# Mutations at the interface of a minibinder and a bacterial NIPSNAP domain-containing protein

The target was a bacterial NIPSNAP domain-containing protein.

Target sequence: MSSIRTTLFACAAGLALGAFTLTMNGSAAAEPQAEGIYELRTYTAAEGKLDALEARFKNHTMKLFEKHGMKNVIYWKPTNAETSKNTLIYVLWHKSEDAAKASFAAFRKDPDWVAAKSESEKDGSLTIPGGVVSVYMKATDWSPKLR

Starting minibinder sequence: NNIEIMRRLLIELGMIIRELAKASGVSVSIPEIWPDMSEEELQEAARRLARALARLARRTARSSGAGSPRRRRLIRRAMRVYRRFKRYSEEVKR

Structure prediction before any mutation:
């Protein structure tokens, strides 16, 4: 359930009952940034396979990530002429690195994923060898909120 | 750590096998090596790659074409990478 965002200055009274939604607002504002860990994933598609890779994400992978406890944060592509031809970059949120490991293990065994992967790769792999790179990250406490 | 080294070795092996398949005029499905694969998943991927290598090696042994020396060098390099993977695999099991 998305949290209600409230500015502190609207809160009247340091009265306990008028307790500020500041902490709730701060908690809501920091939900994906403060309580878990982010994962930056960079995919390098095999020659001519970027569109197929994107289609698999759009039609299957994003939903399956959510099914297995991984939250989709953002998907984007470089604008550089060379890398835009083969590069997809995205960010996931996980409760922890251990949770991410478990989520991906379950995801890789999901029959819906196995079927989608098999179908999309009937004419060869969609990524180059080593074309999936991952970095786990935490937001700094001074970082702006993700938009 | 040994799991990360194992992962990097399988990626390298996959690159060599892809190049070998191209030089052999055949298409090969290369297992995708994910950053968070468990040791068991890496071992399964390694077995798939080893089987592909064996098939390509047998195909190369039967050929006498001009490209055979390059394919043989790729096979030797792939075998070295695979043996390194196996050494690290044994260390992890300890």
């Amino acid at each position: 359930m998305s949290s209600i965002r409230t500015t502190l200055f609207a809160c009247a009274a340091g009265l306990a009952l008028g307790a500020f939604t500041l902490t709730m607002n701060g908690s809501a504002a920091a939900e994906p940034q403060a309580e878990g860990i982010y994962e930056l994933r960079t995919y390098t598609a095999a020659e001519g396979k970027l569109d197929a890779l994107e289609a698999r994400f759009k039609n299957h992978t994003m939903k399956l990530f959510e099914k297995h406890g991984m939250k989709n944060v953002i998907y984007w592509k470089p604008t550089n002429a060379e890398t835009s031809k083969n590069t997809l970059i995205y960010v996931l949120w996980h409760k922890s690195e251990d949770a991410a490991k478990a989520s991906f293990a379950a995801f890789r065994k999901d029959p819906d994923w196995v079927a989608a992967k098999s179908e999309s790769e009937k004419d060869g792999s969609l990524t180059i060898p080593g074309g999936v790179v991952s970095v786990y990250m935490k937001a700094t406490d001074w970082s702006p909120k993700l938009r | 750590n040994n799991i990360e080294i194992m992962r990097r070795l399988l990626i390298e092996l996959g690159m060599i096998i892809r190049e070998l398949a191209k030089a052999s005029g055949v298409s090969v499905s290369i297992p995708e090596i994910w950053p968070d694969m468990s040791e068991e998943e890496l071992q399964e991927a390694a077995r798939r790659l080893a089987r592909a290598l064996a098939r390509l090696a047998r195909r190369t042994a039967r050929s006498s074409g001009a490209g055979s020396p390059r394919r043989r060098r790729l096979i030797r390099r792939a075998m070295r990478v695979y043996r390194r993977f196996k050494r690290y695999s044994e260390e992890v099991k300890r």

All structures and effects on binding described here are computational, based on a structure prediction model's assessment of the interface rather than on measurement.

## The binder's first and second helices

Mutating arginine 18 to serine, in the binder's first helix, was predicted to strengthen binding relative to the starting design. Arg18 had rested against target Pro129, which the short serine only grazed. Elsewhere, binder Ser27 gained a hydrogen bond to the backbone of target Asp123, and binder Met37 met target Arg108, while binder Trp34 left target Trp113. Since serine itself offered little, the benefit may have come from removing a long, charged side chain from beside the nonpolar proline ring. This variant became the template, the design on which further mutations were made.

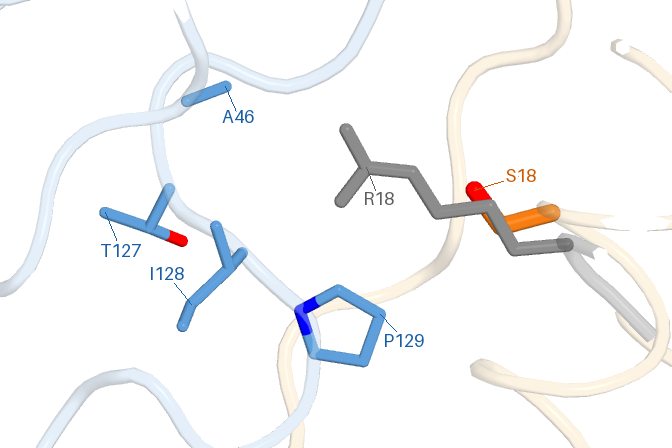
Arginine 18 to serine near target Ala46, Thr127, Ile128 and Pro129, with the old side chain in gray, the new one in orange and target residues in blue. Dashes in these pictures mark polar contacts in a single prediction; some don't hold up in repeat predictions, and the text doesn't count them.

In the second helix, glutamate 41 to aspartate was computed to be unfavorable. Glu41 had formed a salt bridge with target Arg108, whereas Asp41 found no lasting partner. The binder shifted on the target, and its loop lost the hydrogen bonds from Ser27, Ile30 and Glu32 to target Asp123, Ser125 and Thr127, respectively. Aspartate keeps the charge but is one methylene shorter, which suggests that reach mattered. Glu41 was retained.

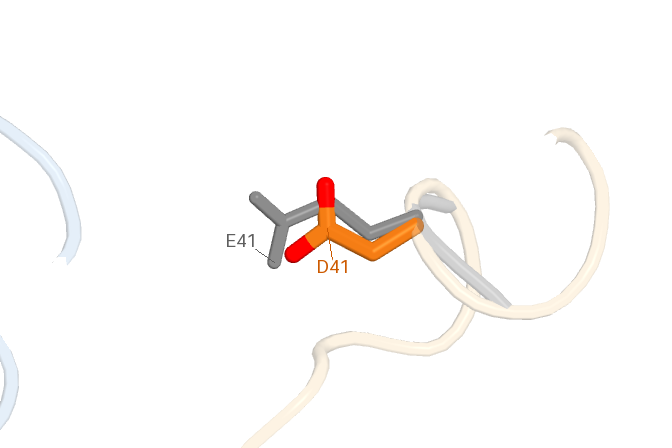
Glutamate 41 to aspartate, with the old binder laid onto the new pose and no target residue near enough to be drawn.

Changing serine 18 to phenylalanine gave a large predicted gain. Where serine had hardly reached target Pro129, the aromatic ring lay against Ser125, Ile128 and Pro129 of the same target loop. Binder Ser29 and Trp34 also picked up contacts with target Gly124 and Val132, respectively, although binder Pro35 lost target Ser134. The likely advantage was that a hydrophobic side chain now covered a largely nonpolar patch. Phe18 was carried into the template.

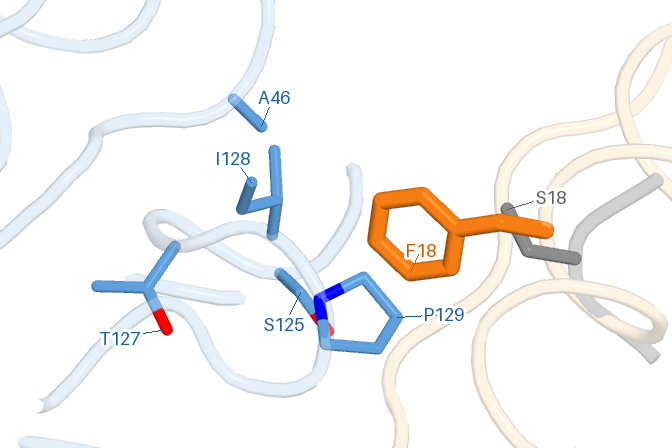
Serine 18 to phenylalanine, with target Ala46, Ser125, Thr127, Ile128 and Pro129.

## The binder loop and its flanking helices

Valine 28 to alanine, in the loop between the first two helices, was predicted to weaken binding greatly. Both residues made the same backbone-to-backbone hydrogen bond with target Ser125, so the direct contact did not explain the result. Nearby, however, binder Phe18 lost target Ser125 and Ile128, and binder Ser29 lost target Gly124. The branched valine may have held the loop in a shape that suited the target. It stayed in the template.

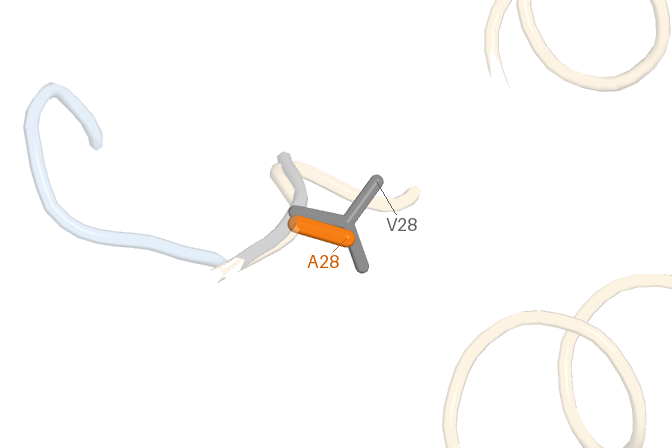
Valine 28 to alanine, with no target residue close enough to be drawn.

Farther along the loop, glutamate 32 to serine produced a large predicted loss. Glu32 had formed a salt bridge with target Arg56, leaned on Lys117 and hydrogen-bonded to Thr127, though it also lay near the like-charged Glu121. Serine replaced all of this with a hydrogen bond to target Ser125, and binder Phe18, Ser27 and Ser29 each gave up contact with the target loop. Serine was probably too small to occupy the space beside target Lys117. The mutation was discarded.

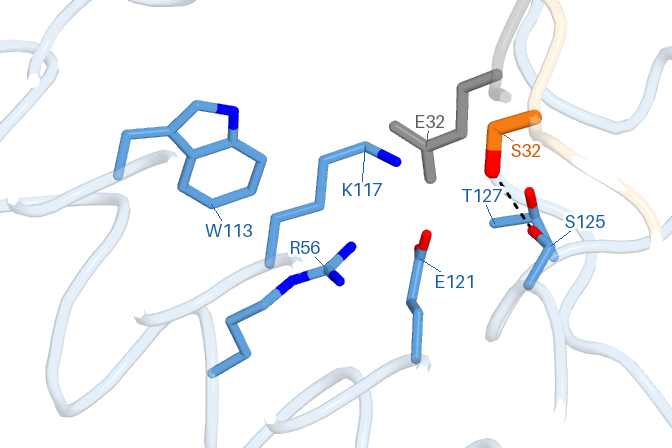
Glutamate 32 to serine, with target Arg56, Trp113, Lys117, Glu121, Ser125 and Thr127.

The variant carrying glutamate 41 to serine was predicted to bind much worse than the template. The salt bridge to target Arg108 disappeared, and serine made no persistent contact in its place. Binder Glu32 also came away from target Arg56 and Lys117. Binder Lys22 gained a salt bridge with target Glu47, but binder Asp36 moved near the like-charged target Glu97. Together with the aspartate variant, this suggested that position 41 needed length as well as negative charge, and Glu41 remained.

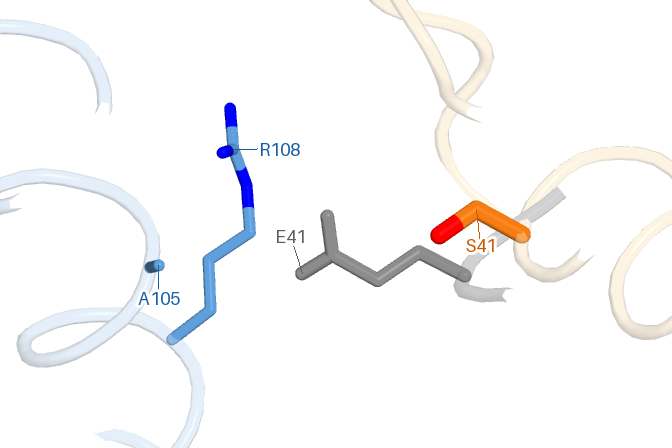
Glutamate 41 to serine, with target Ala105 and Arg108.

Two mutations made together, isoleucine 11 to valine and glutamate 32 to isoleucine, were predicted to stabilize the complex. In the first helix, Val11 sat against target Gly130 just as isoleucine had. Ile32 kept the contact with target Lys117, giving up the bonds to Arg56 and Thr127 but also removing the negative charge near Glu121. Binder Ile30 gained a backbone hydrogen bond to target Lys117, and binder Trp34 and Pro35 gained contacts with target Trp113 and Val132, respectively. Contacts with target Gly124 and Phe104 were among those lost. Isoleucine could plausibly suit the hydrocarbon stem of the lysine, but this variant alone could not divide the credit. Both mutations entered the template.

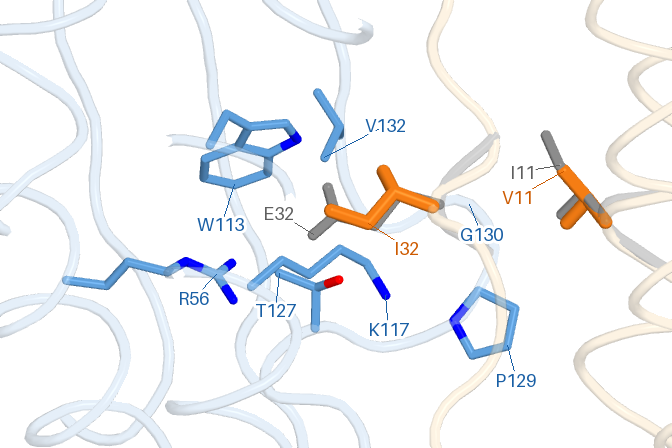
Glutamate 32 to isoleucine and isoleucine 11 to valine, with target Arg56, Trp113, Lys117, Thr127, Pro129, Gly130 and Val132.

Exchanging isoleucine 30 for leucine left predicted binding essentially unchanged. The backbone hydrogen bonds to target Lys117 and Ser125 survived, while the side chain lost its contact with Pro129, and binder Phe18 drew away from target Ile128. This position seemed to act mainly through its backbone, which an aliphatic residue of the same size could also present. The template kept Ile30.

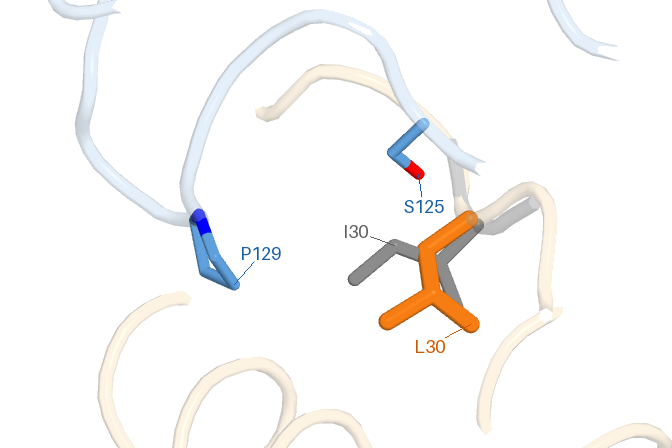
Isoleucine 30 to leucine, with target Ser125 and Pro129.

Tryptophan 34 to glutamine was computed to be strongly unfavorable. The indole of this loop residue had nestled among target Phe107, Arg108, Trp113 and Val132, whereas glutamine only hydrogen-bonded to target Arg41. Binder Phe18 also lost target Ser125 and Ile128, and binder Ile30 lost its bond to target Lys117. A smaller, polar side chain presumably could not replace the broad ring in this mostly hydrophobic pocket. Trp34 was kept.

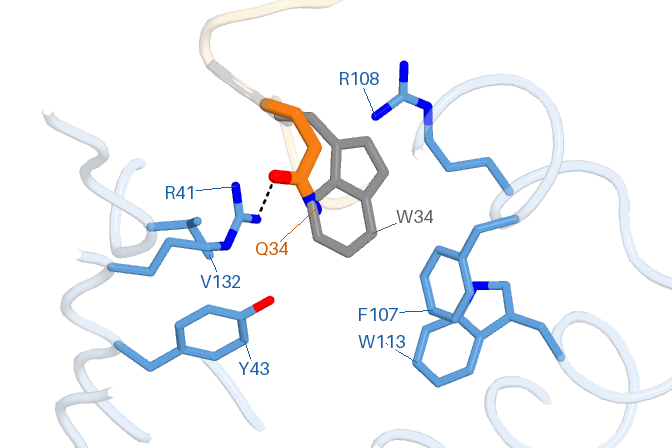
Tryptophan 34 to glutamine, with target Arg41, Tyr43, Phe107, Arg108, Trp113 and Val132.

Reverting isoleucine 32 to glutamate, with Val11 still present, was predicted to destabilize the complex substantially. Glutamate kept the contact with target Lys117 and restored the salt bridge with Arg56, but again lay near Glu121. Binder Trp34 regained target Phe104, while the contacts that had arrived with the double mutation disappeared: binder Ile30, Trp34 and Pro35 with target Lys117, Trp113 and Val132, respectively. This pointed to Ile32 as the source of the earlier predicted gain. A nonpolar side chain apparently seated the loop better than a carboxylate caught between opposite charges, and Ile32 stayed.

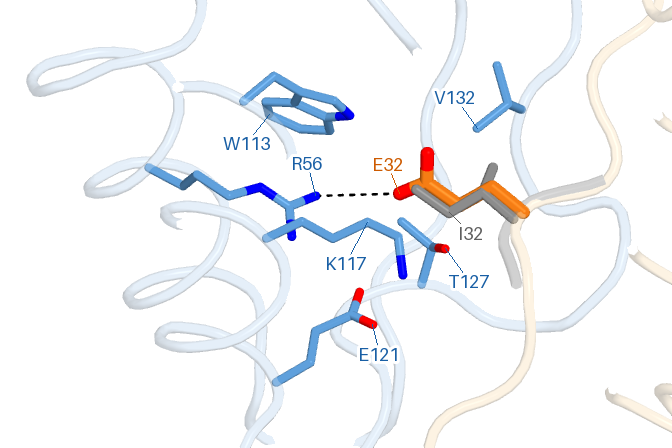
Isoleucine 32 to glutamate, with target Arg56, Trp113, Lys117, Glu121, Thr127 and Val132.

Combining isoleucine 32 to glutamate with glutamate 39 to alanine gave a predicted loss. Glu32 again paired with target Arg56 and lay by Lys117 and Glu121, this time also hydrogen-bonding to Thr127. Binder Trp34 once more traded target Trp113 for Phe104. Position 39, in the second helix, had no stable contact with the target as either residue. The penalty was milder than for the reversion alone, but the contacts did not show how Ala39 might have softened it. Neither mutation was adopted.

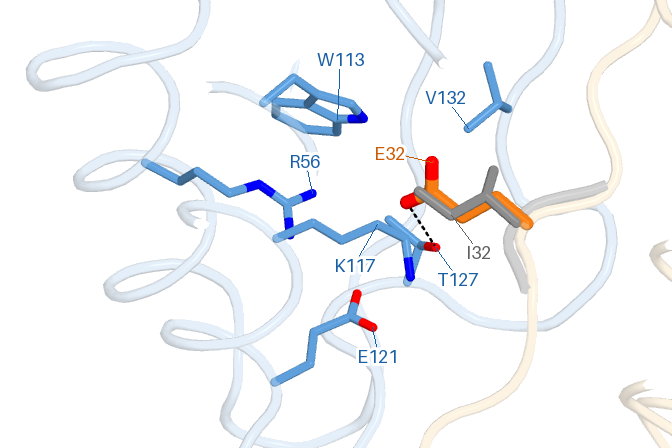
Isoleucine 32 to glutamate in the variant that also carried Ala39, with target Arg56, Trp113, Lys117, Glu121, Thr127 and Val132.

## The target loop around Pro129

Isoleucine 30 to tyrosine was predicted to weaken binding. Tyr30 preserved the backbone hydrogen bonds to target Lys117 and Ser125 and the contact with Pro129. It also spread over Ser125 and Ile128 and hydrogen-bonded to the backbone of Thr127. Binder Phe18, however, lost target Ser125 and Ile128, so the tyrosine was largely taking over surface that had already been covered. Crowding between the two rings may have outweighed the added contacts. The template retained Ile30.

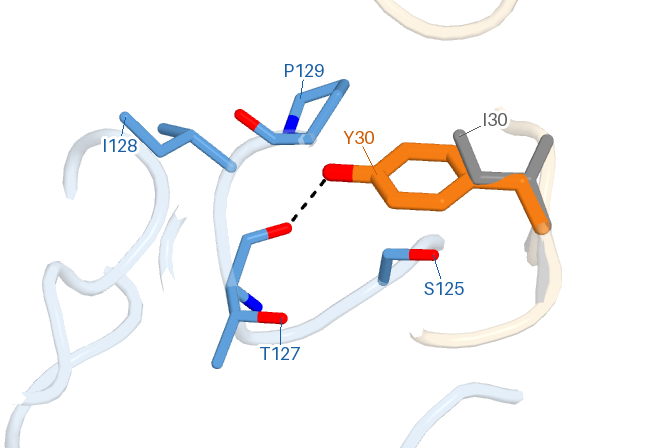
Isoleucine 30 to tyrosine, with target Ser125, Thr127, Ile128 and Pro129.

With phenylalanine 18 changed to tyrosine, the binder was predicted to bind worse. The ring stayed on target Pro129 but left Ser125 and Ile128 for Ala46, and hydrogen-bonded to the backbone of Glu47. Binder Lys22 formed a salt bridge with target Glu47, while binder Ile30 lost its backbone bond to target Lys117. The added hydroxyl may have drawn the ring toward a polar partner and disturbed the seating of the neighboring binder loop. Phe18 remained in place.

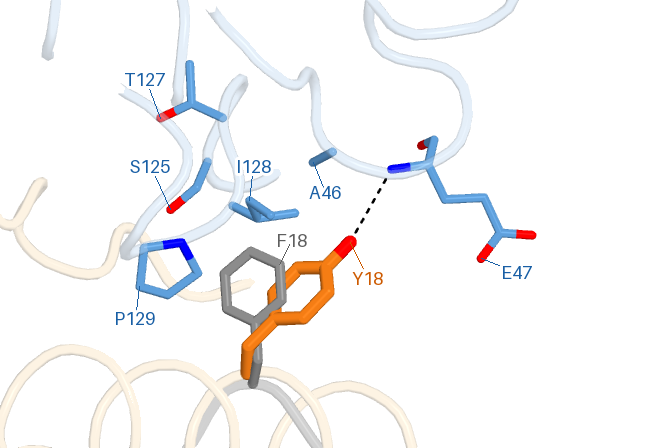
Phenylalanine 18 to tyrosine, with target Ala46, Glu47, Ser125, Thr127, Ile128 and Pro129.

Serine 29 to asparagine together with proline 31 to tryptophan was computed to be highly unfavorable. In the template, binder Ser29 had hydrogen-bonded to target Glu121, and binder Pro31 had just brushed target Lys117. The variant could not be placed on the target with confidence, so no new contacts could be assigned. Losing the rigid proline or adding bulk to this closely fitted loop could have been responsible, but the two mutations were not separated. Both were dropped.

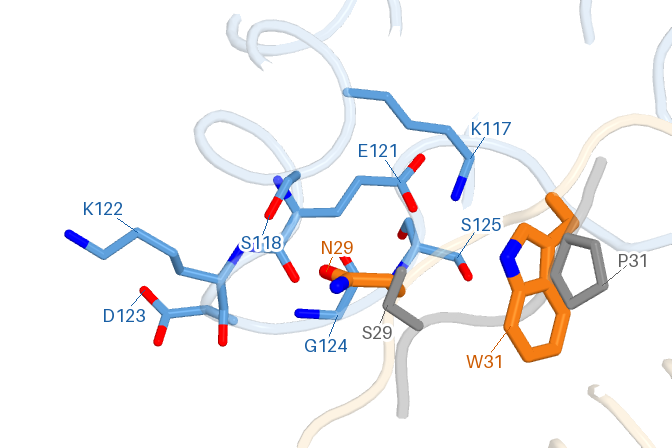
Serine 29 to asparagine and proline 31 to tryptophan, laid onto the template's pose, with target Lys117, Ser118, Glu121, Lys122, Asp123, Gly124 and Ser125.

## The target pocket at Phe107 and Trp113

Pairing isoleucine 3 to valine with tryptophan 34 to glutamine led to a large predicted loss. Position 3, early in the first helix, did not engage the target before or after. Gln34 again exchanged the pocket contacts for a hydrogen bond to target Arg41, although binder Ile32 now reached target Val132 and binder Met37 reached target Arg108. The glutamine mutation had been similarly costly alone, so it was probably sufficient to explain the result. The template was unchanged.

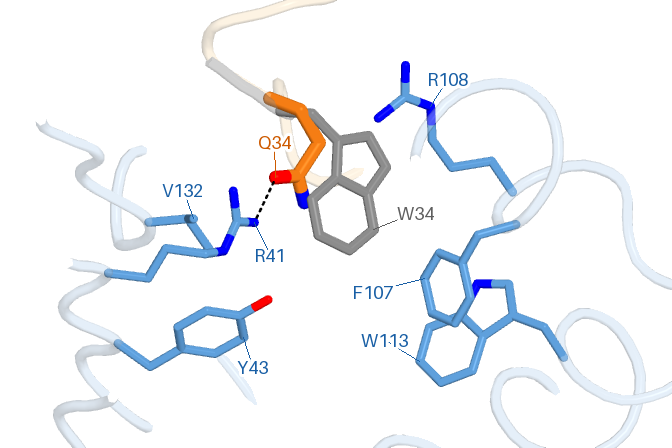
Tryptophan 34 to glutamine in the variant that also carried Val3, with target Arg41, Tyr43, Phe107, Arg108, Trp113 and Val132.

Tryptophan 34 to glutamate, made alongside glycine 65 to serine, was predicted to weaken binding sharply. Glu34 formed a salt bridge with target Arg41 and still touched Arg108, but no longer met Phe107, Trp113 or Val132. Binder Phe18 and Ile30 lost the same contacts as with glutamine alone. Position 65, in another binder loop, had no regular contact with the target in either form. Although the mutations were not tested separately, the resemblance to the glutamine variants suggested that a charge pair could not make up for the missing ring. Neither was carried forward.

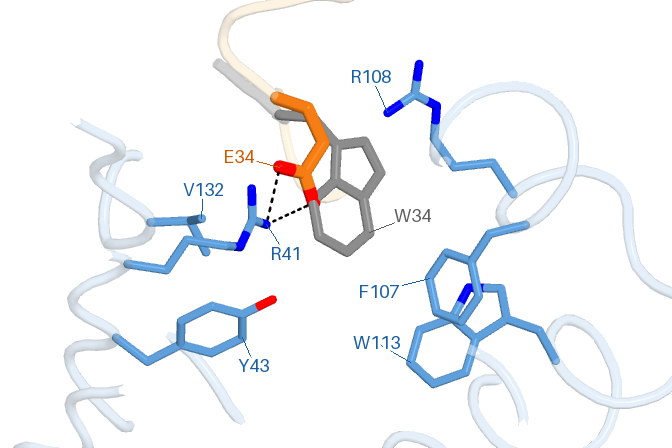
Tryptophan 34 to glutamate, with target Arg41, Tyr43, Phe107, Arg108, Trp113 and Val132.

## The first helix against target Pro129

Methionine 15 to serine was computed to be about neutral. Met15 had lain against target Pro129, which serine scarcely reached, and binder Pro35 lost its contact with target Ser134. The methionine contact therefore seemed dispensable, perhaps because binder Phe18 and Ile30 also covered the proline. The template kept Met15.

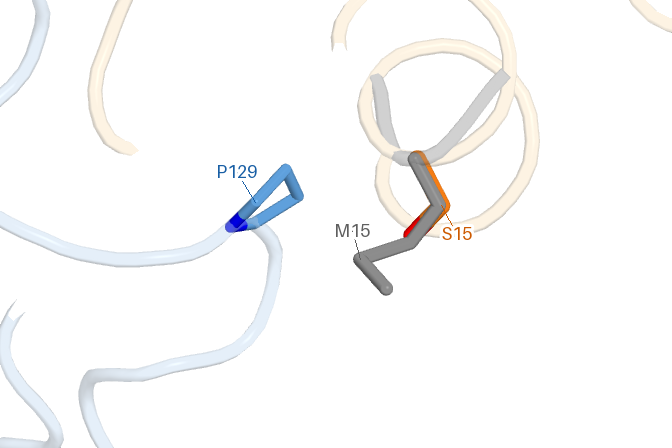
Methionine 15 to serine, with target Pro129.

Phenylalanine 18 to valine made no appreciable difference to predicted binding. Valine held the contact with target Pro129 but did not extend to Ser125 or Ile128, and binder Pro35 lost target Ser134. Those additional contacts of the ring were thus apparently not essential. Across arginine, serine, phenylalanine, tyrosine and valine, the most consistent reading was that this position favored a wholly nonpolar side chain against the proline, with size less important. Phe18 was retained.

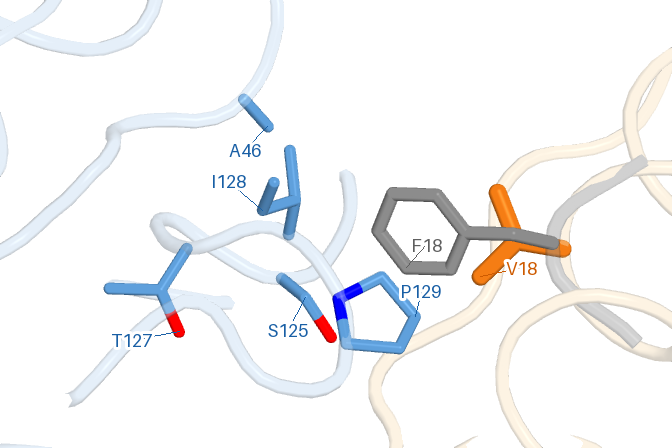
Phenylalanine 18 to valine, with target Ala46, Ser125, Thr127, Ile128 and Pro129.

## The resulting interface

The best design carried three mutations: isoleucine 11 to valine, arginine 18 to phenylalanine (by way of serine) and glutamate 32 to isoleucine. Its interface was modelled with confidence, and it was predicted to bind far better than the starting design.

Final minibinder sequence: NNIEIMRRLLVELGMIIFELAKASGVSVSIPIIWPDMSEEELQEAARRLARALARLARRTARSSGAGSPRRRRLIRRAMRVYRRFKRYSEEVKR

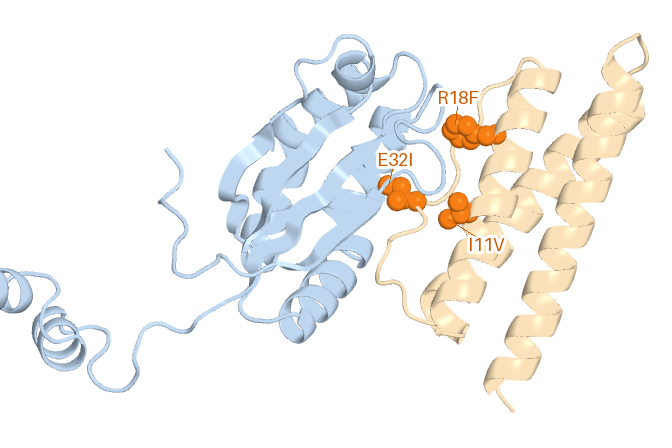
The whole final complex, with the target in pale blue, the binder in pale orange and the side chains that differ from the start as orange spheres.

The predictions favored a binder that combined hydrophobic packing with a closely fitted loop. They called for tryptophan at binder position 34, in the pocket formed by target Phe107, Arg108, Trp113 and Val132. They also favored phenylalanine or valine at 18 against target Pro129, and isoleucine at 32 against target Lys117. The binder loop hydrogen-bonded along target Lys117, Glu121, Asp123 and Ser125, and fared best with valine at 28, isoleucine or leucine at 30, and Ser29 and Pro31 left in place. At binder position 41, only glutamate among the residues tried reached target Arg108. Position 15 tolerated a much smaller side chain.

The predictions disfavored polar or charged residues at binder positions 18, 32 and 34, shorter side chains at 28 and 41, and tyrosine at 30. On this target, a new hydrogen bond or salt bridge was generally not expected to repay the nonpolar packing given up to make it.